Target, acyl carrier protein: MEVFEEVRDVVVEQLSVAPDAVKIDSKIIEDLGADSLDVVELVMALEEKFGIEIPDSEAEKLISIKDVVTYIENLNKNK

Starting binder, a 91-residue minibinder: SLLMEAALLFVLFLRELEMGLDKNAYERMREGSRKILREYEGSDVMEAIEEIARIALRAARKISKAESREEARRYVLEAIREVREVLRRNQ

Folding the sequences together gives this model.
Amino acid sequence: MEVFEEVRDVVVEQLSVAPDAVKIDSKIIEDLGADSLDVVELVMALEEKFGIEIPDSEAEKLISIKDVVTYIENLNKNK
Amino acid sequence: SLLMEAALLFVLFLRELEMGLDKNAYERMREGSRKILREYEGSDVMEAIEEIARIALRAARKISKAESREEARRYVLEAIREVREVLRRNQ
Repeated sequence: MEVFEEVRDVVVEQLSVAPDAVKIDSKIIEDLGADSLDVVELVMALEEKFGIEIPDSEAEKLISIKDVVTYIENLNKNK
Repeated sequence: SLLMEAALLFVLFLRELEMGLDKNAYERMREGSRKILREYEGSDVMEAIEEIARIALRAARKISKAESREEARRYVLEAIREVREVLRRNQ
């Protein structure tokens, strides 16, 4: 939930979407209107926000907001 | 589109070079760009792909001289903006 709110803030800023359009099950390209370069920029913004590195092999698996939140939460647990 | 596909290949390669703070980024981009350009040889968007390659080469040279991840990251973001302009002109 708290990670979700932080992710939502980044998504709203990067994709210029309304906060209430961003739901846990929202698909970044299909539902939020991102193109492939928007996804790259979003990943870079997430890395900066959370102080992490997201390899391209992991980034390609991040289809939905849930995927992003789960990835970040798992990094926090596995430290 | 073929042009977006090529753009993504160059941008993701720049990301890899930025993440490693690779001092050999320019030479690696020179090698990588030749392989990518060969893949798209003869396409109707080849001139645009070549322009994107030049953008990537300039960015890779800046990355090779960058003193921090933050500096290298800025060069990747600048390159993405230039690539988007090429895409806009070719839609």

The site lay along a largely helical stretch of the target, from Asp35 to Asp56. Its hydrophobic residues, Leu37, Val40 and Met44, sat among the acidic side chains of Asp35, Asp38, Glu41, Glu47, Glu48, Glu53 and Asp56. All structures and binding outcomes described here were computed, and none has been checked by experiment.

The starting binder faced this surface with helices 1 and 4. From helix 1, Met4 and Val11 touched the target's Leu37, Leu8 met Ser36, and Met19 rested against Glu53. Arg15 lay across the target's Val40 and Met44, paired with Glu47 and hydrogen-bonded to the Ile54 backbone. From helix 4, Val76 and Leu77 covered the target's Met44 and Ile80 met Glu41, while Arg69, Arg73 and Arg84 formed salt bridges. This binder served as the initial working design, and each variant was compared with the working design of the time.

The first variant, Arg73Glu, was predicted to bind far worse. In helix 4, Arg73 had lain against the target's Met44, hydrogen-bonded to its backbone and formed a salt bridge with Glu47. With glutamate there, the complex could not be modeled reliably. A negative charge beside the target's Glu47 and Glu48 probably turned attraction into repulsion.

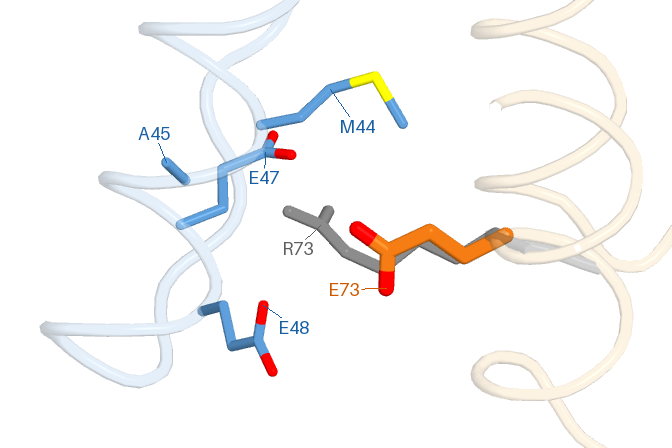
Arg73Glu overlaid on the earlier design's pose near target Met44, Glu47 and Glu48, with the old side chain in gray, the new one in orange and target residues in blue. Each close-up shows one of several predicted models, with close polar atoms joined by dashes; a bond that most other predictions lack is treated as absent in the text.

Val11Ile+Ile80Thr also gave a much lower predicted affinity. The binder's Val11 had contacted the target's Leu37, and Ile80 had contacted Glu41, but the variant had no dependable binding geometry. Isoleucine adds bulk, whereas threonine is smaller and more polar than the residue it replaced. Either could have disturbed the fit, and their effects could not be separated.

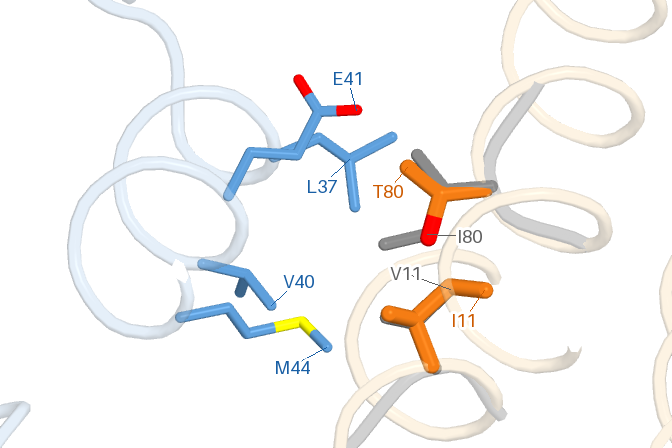
Val11Ile+Ile80Thr with target Leu37, Val40, Glu41 and Met44.

With Arg73Tyr, predicted affinity fell sharply. No trustworthy arrangement of the complex emerged to replace the one in which Arg73 engaged the target's Met44 and Glu47. Tyrosine can cover a methionine and donate a hydrogen bond, but it has no positive charge. Simply avoiding a negative charge at this position therefore seemed insufficient.

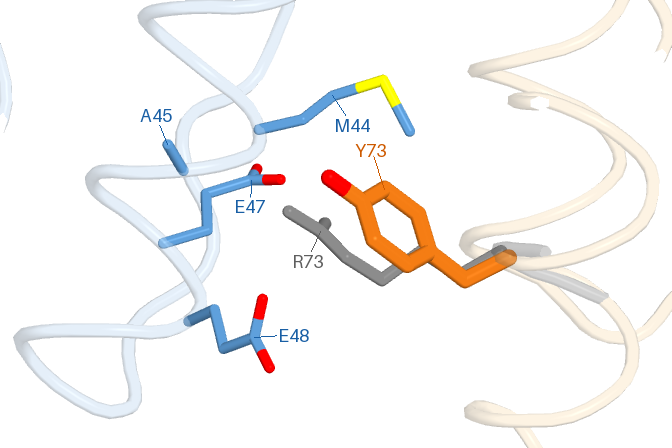
Arg73Tyr overlaid on the earlier design's pose, with target Met44, Ala45, Glu47 and Glu48.

Met19Arg, in helix 1, was predicted to bind far better. Methionine had only rested against the target's Glu53. Arginine kept that contact and added salt bridges to Glu53 and Asp56, along with a hydrogen bond to the Ile54 backbone, which the binder's Arg15 gave up. A long side chain with a charged tip appeared well suited to this acidic end of the site. The variant became the working design.

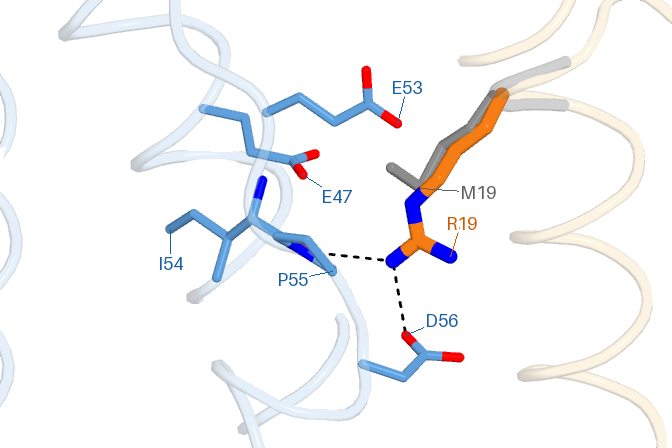
Met19Arg with target Glu53, Ile54, Pro55 and Asp56.

Predicted affinity was higher for Asp44Glu+Ala53Gly. The binder's residue 44 lay in a loop and its residue 53 in helix 3, and neither made a lasting contact with the target before or after the edits. The contacts thus did not explain the gain, and neither edit could be credited alone. Both were carried forward in the working design.

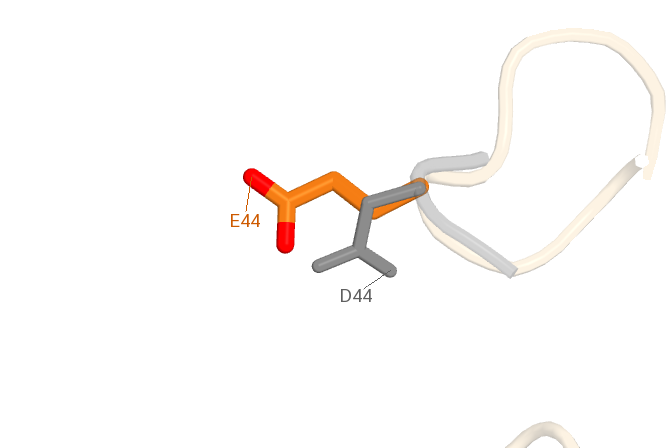
The binder's Asp44Glu edit, with no target residue near enough to be drawn.

The Arg69Trp variant was predicted to bind worse. In the working design, Arg69 of helix 4 formed salt bridges with the target's Glu47 and Glu53, whereas tryptophan made no consistent contact. The binder's Arg73 picked up a salt bridge to Glu47 and lost its packing against Glu48. That rearrangement apparently did not make up for the missing charge at position 69.

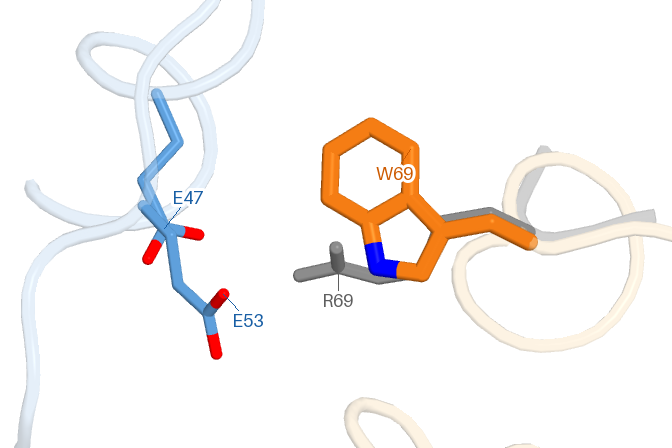
Arg69Trp with target Glu47 and Glu53.

Arg81Glu, also in helix 4, lowered the predicted affinity. Neither side chain engaged the target consistently, although the salt bridge between the binder's Arg69 and the target's Glu47 disappeared. The edit made the binder more negative, which may be unfavorable near an acidic partner even without direct contact.

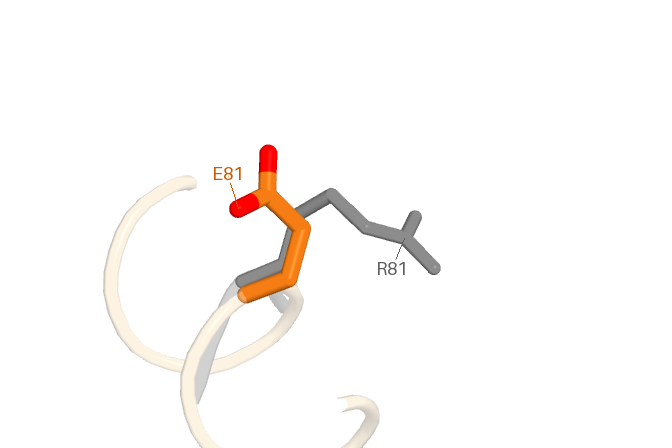
Arg81Glu, with no target residue within drawing range.

Val83Ile left the predicted affinity about the same. Both valine and isoleucine at this helix 4 position only grazed the target's Leu37, so the extra methyl group seemed to find little to do. The working design kept valine.

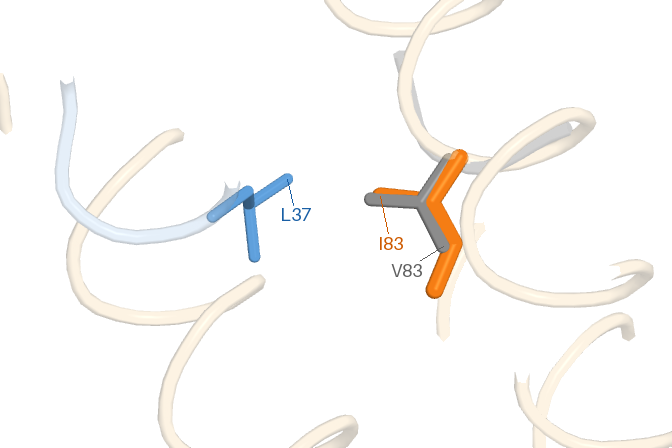
Val83Ile beside target Leu37.

Arg19Met+Gly53Ala, which restored two starting residues of the binder, was predicted to bind much worse. Arg19 had engaged the target's Glu53, Asp56 and Ile54 backbone, while the binder's Gly53 had no stable target contact. The variant could not be placed on the target with confidence. Given the earlier result for Met19Arg alone, losing arginine was the likelier cause, though a contribution from Gly53Ala could not be excluded.

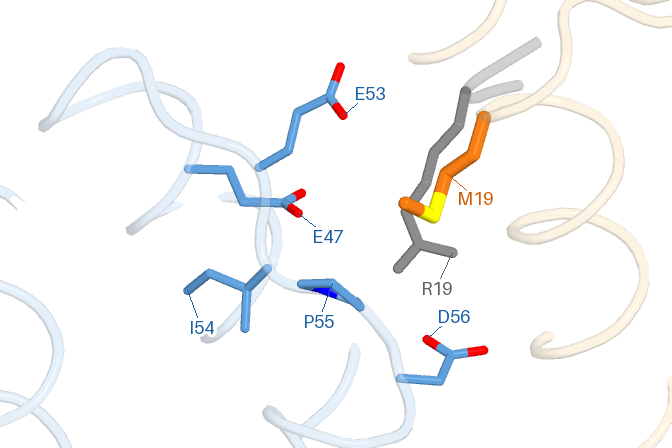
The Arg19Met edit with target Glu53, Ile54 and Asp56.

For Arg19Glu, predicted affinity was far lower. The modeled complex became uncertain once the arginine that had reached the target's Glu53, Ile54 and Asp56 was gone. Glutamate cannot donate the hydrogen bond to the backbone, and its charge would be expected to repel the neighboring carboxylates.

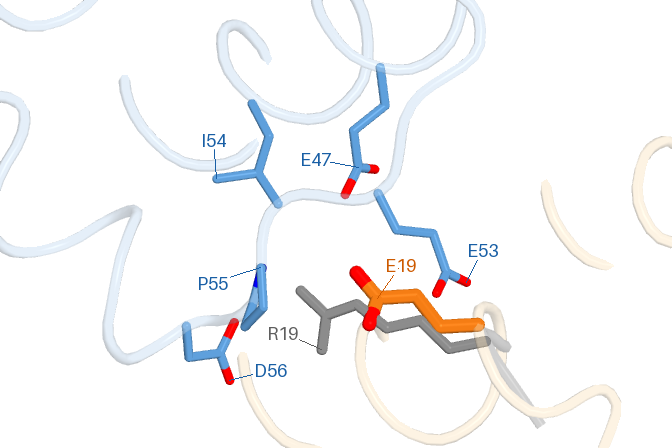
Arg19Glu overlaid on the earlier design's pose, with target Glu53, Ile54 and Asp56.

Arg19Ile was likewise predicted to bind far worse. Isoleucine merely brushed the target's Glu53, and both the salt bridge to Asp56 and the hydrogen bond to Ile54 were lost. Since this edit introduced no repelling charge, it suggested that arginine's own interactions were valuable and that a hydrophobic side chain could not replace them.

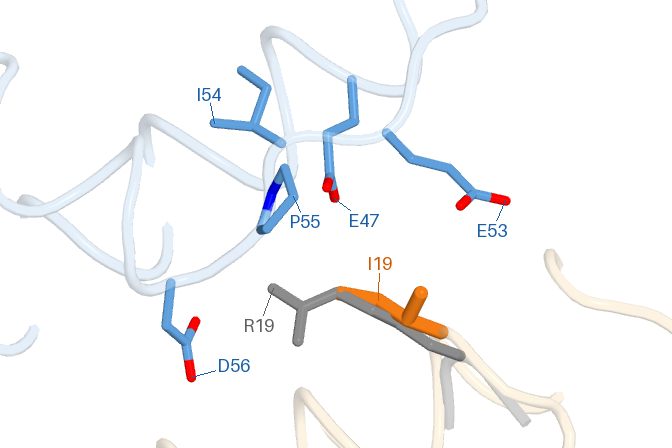
Arg19Ile with target Glu53, Ile54 and Asp56.

A large drop in predicted affinity followed Val11Ala+Arg84Leu. In helix 4, Arg84 had formed salt bridges with the target's Asp35, Asp38 and Glu41, and both it and Val11 had touched Leu37. The variant yielded no reliable model of binding. Alanine offers less hydrophobic surface and leucine cannot pair with carboxylates, so either edit or both could have been responsible.

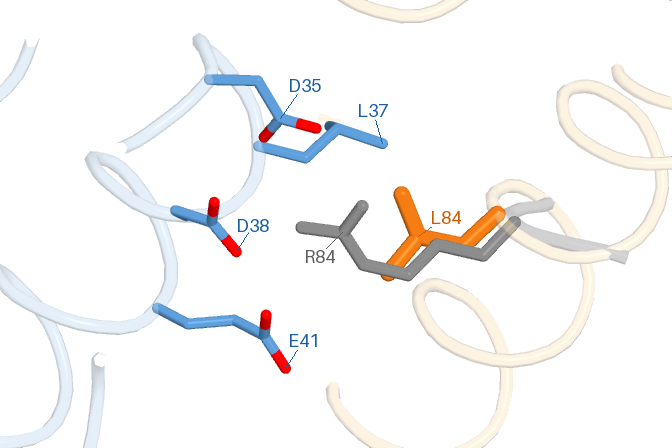
The Arg84Leu edit overlaid on the earlier design's pose, with target Asp35, Leu37, Asp38 and Glu41.

Arg73Trp was predicted to bind much worse. In this working design, Arg73 lay against the target's Met44 and Glu48 and formed its salt bridge with Glu48. Tryptophan preserved the packing against both and even hydrogen-bonded to the Met44 backbone, but the salt bridge was gone. Together with the glutamate and tyrosine variants, this pointed to positive charge as the feature that mattered at position 73.

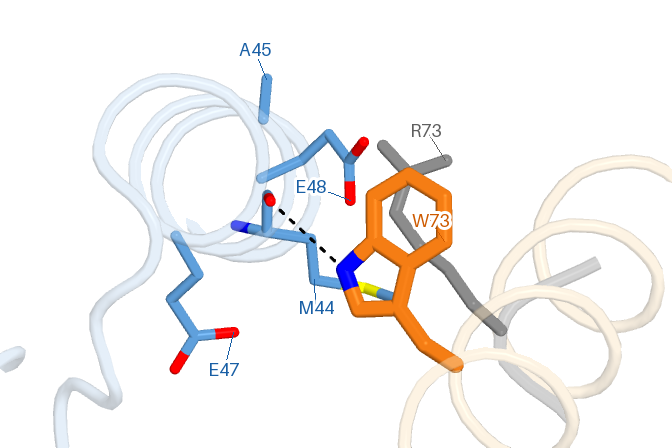
Arg73Trp with target Met44, Ala45, Glu47 and Glu48.

The pair Val11Phe+Ile80Gln reduced predicted affinity greatly. The binder's Val11 and Ile80 had met the target's Leu37 and Glu41, respectively, and without them no convincing complex was obtained. Phenylalanine may have crowded the interface, or polar glutamine may have been a poor substitute for isoleucine. Because these positions were edited only in combination, their individual tolerances remained unknown.

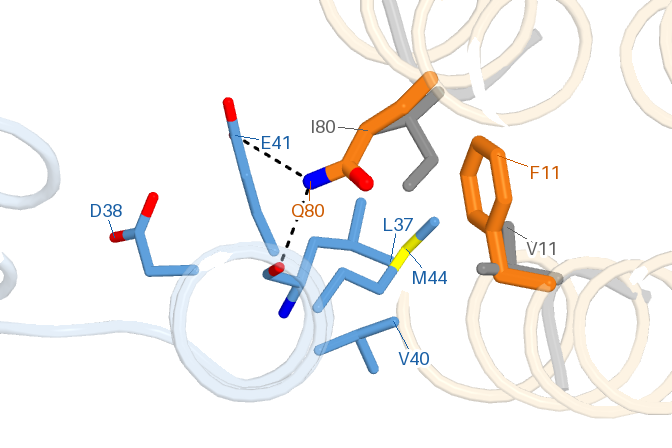
Val11Phe+Ile80Gln with target Leu37, Val40, Glu41 and Met44.

Glu16Gln, in helix 1, was predicted to bind better. Glutamate had made no persistent target contact, and glutamine only lightly touched the target's Asp56. The gain plausibly came from removing a negative charge near that aspartate while keeping the side chain's size. The binder's Arg69 lost its salt bridge to the target's Glu47, as it had with Arg81Glu, so that loss alone probably did not decide either outcome. Gln16 joined the working design.

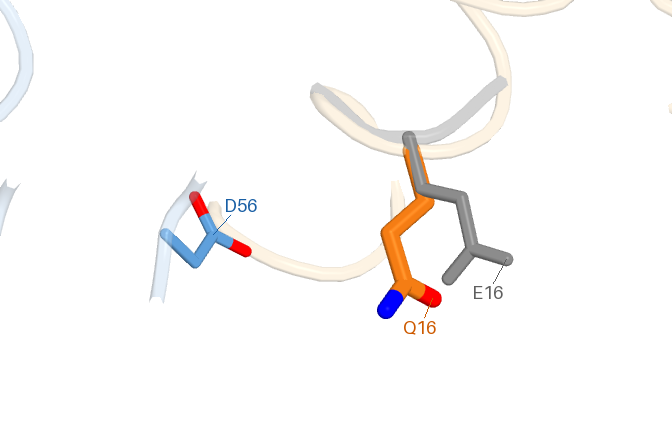
Glu16Gln beside target Asp56.

Predicted affinity was far lower with Arg84Asn. The short, neutral asparagine made only glancing contact with the target's Leu37 and Glu41, and arginine's salt bridges to Asp35, Asp38 and Glu41 vanished. The binder's Arg73 gained a salt bridge to the target's Glu47, evidently too little to compensate. This single edit supported a need for reach and positive charge at position 84.

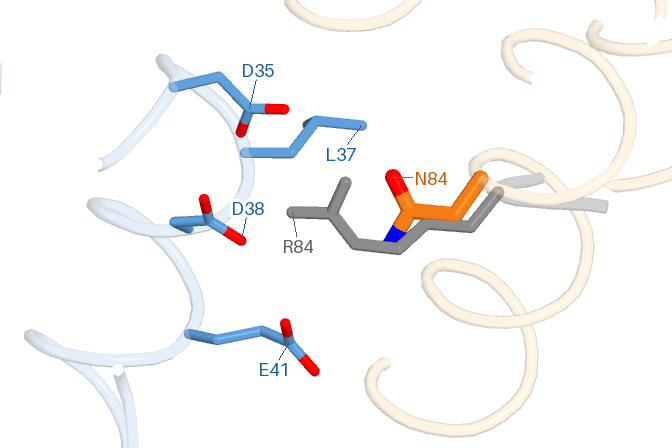
Arg84Asn with target Asp35, Leu37, Asp38 and Glu41.

Leu9Arg made little difference to predicted affinity. Although position 9 belonged to helix 1, neither leucine nor arginine there held a contact with the target. Extra positive charge did not appear to help without an acidic partner in reach, and the edit was not kept.

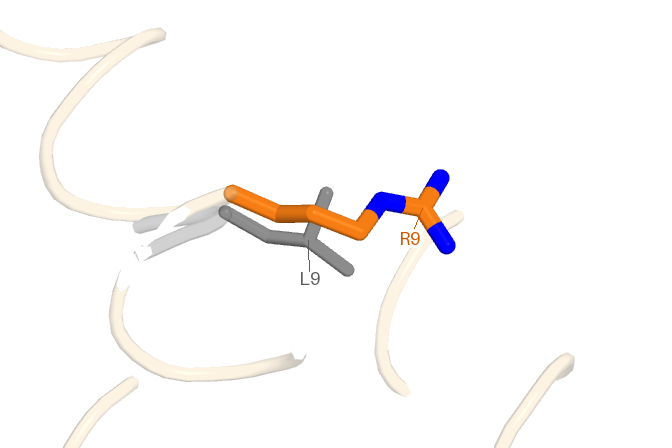
Leu9Arg, with no target residue close enough to show.

The Lys23Arg variant was predicted to bind about as well as the working design. This loop residue of the binder had no regular target contact in either form, and the exchange preserved its charge. Lysine was retained.

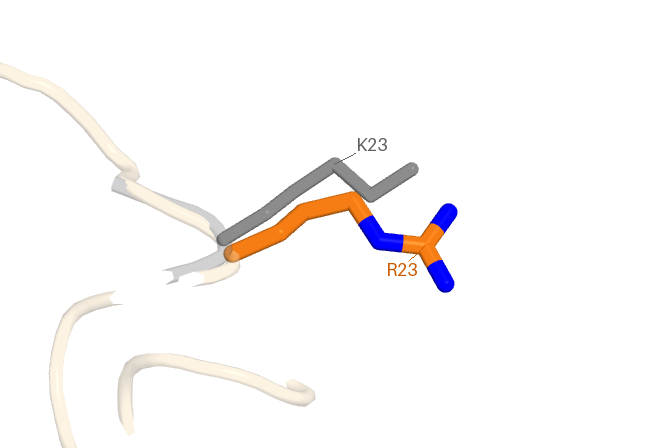
Lys23Arg, with no target residue near enough to appear.

With Arg19Asn, the binder was predicted to bind far worse. Asparagine maintained none of arginine's contacts with the target's Glu53, Ile54 and Asp56. Elsewhere in the binder, Arg69 settled against the target's Glu53, and Arg73 left Glu48 to pair with Glu47. Asparagine can donate hydrogen bonds, but it was presumably too short, and it lacked the charge that the other replacements at position 19 had also lacked.

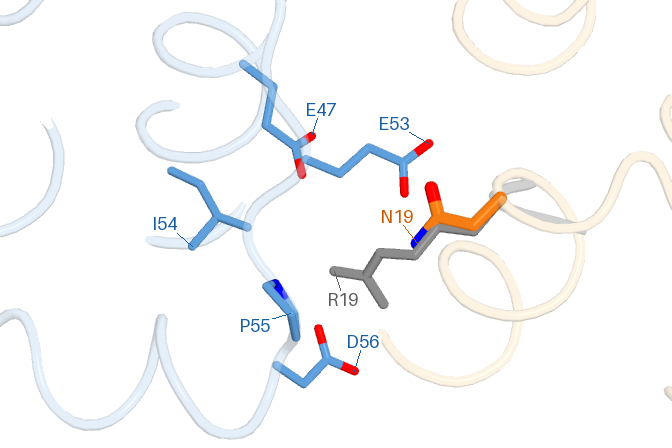
Arg19Asn with target Glu53, Ile54 and Asp56.

The best design overall carried Glu16Gln+Met19Arg+Asp44Glu+Ala53Gly. It was predicted to bind far better than the starting binder, and its interface was modeled with confidence.

Final binder: SLLMEAALLFVLFLRQLERGLDKNAYERMREGSRKILREYEGSEVMEAIEEIGRIALRAARKISKAESREEARRYVLEAIREVREVLRRNQ

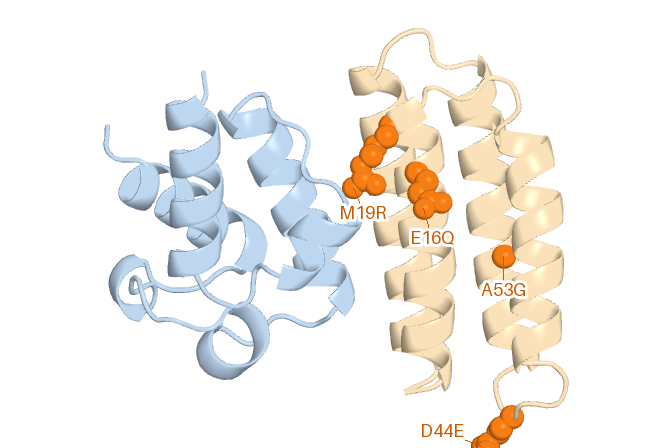
The final complex, with the target in pale blue, the binder in pale orange and side chains that differ from the start as orange spheres.

For this target, the predictions favor hydrophobic packing surrounded by long, positively charged side chains. The clearest preferences were for the binder's Arg19 at the target's Glu53, Asp56 and Ile54 backbone, Arg73 at Met44 and Glu48 or Glu47, and Arg84 at Asp35, Asp38 and Glu41. Arg69, paired with the target's Glu53, was also preferred to tryptophan. The binder's Met4 and Val11 covered the target's Leu37, Leu8 met Ser36, Ile80 met Glu41, and Val76 and Leu77 covered Met44, while Arg15 lay over Val40 and Met44 and paired with Glu47. These residues are reasonable to keep, although none was tested alone.

The predictions argue against neutral or acidic replacements for the interface arginines, even aromatic ones that preserve packing. They also disfavor negative charge at binder positions 16 and 81. Added positive charge was predicted to help where it could reach the target's carboxylates, and it brought no evident benefit at position 9, where it met none.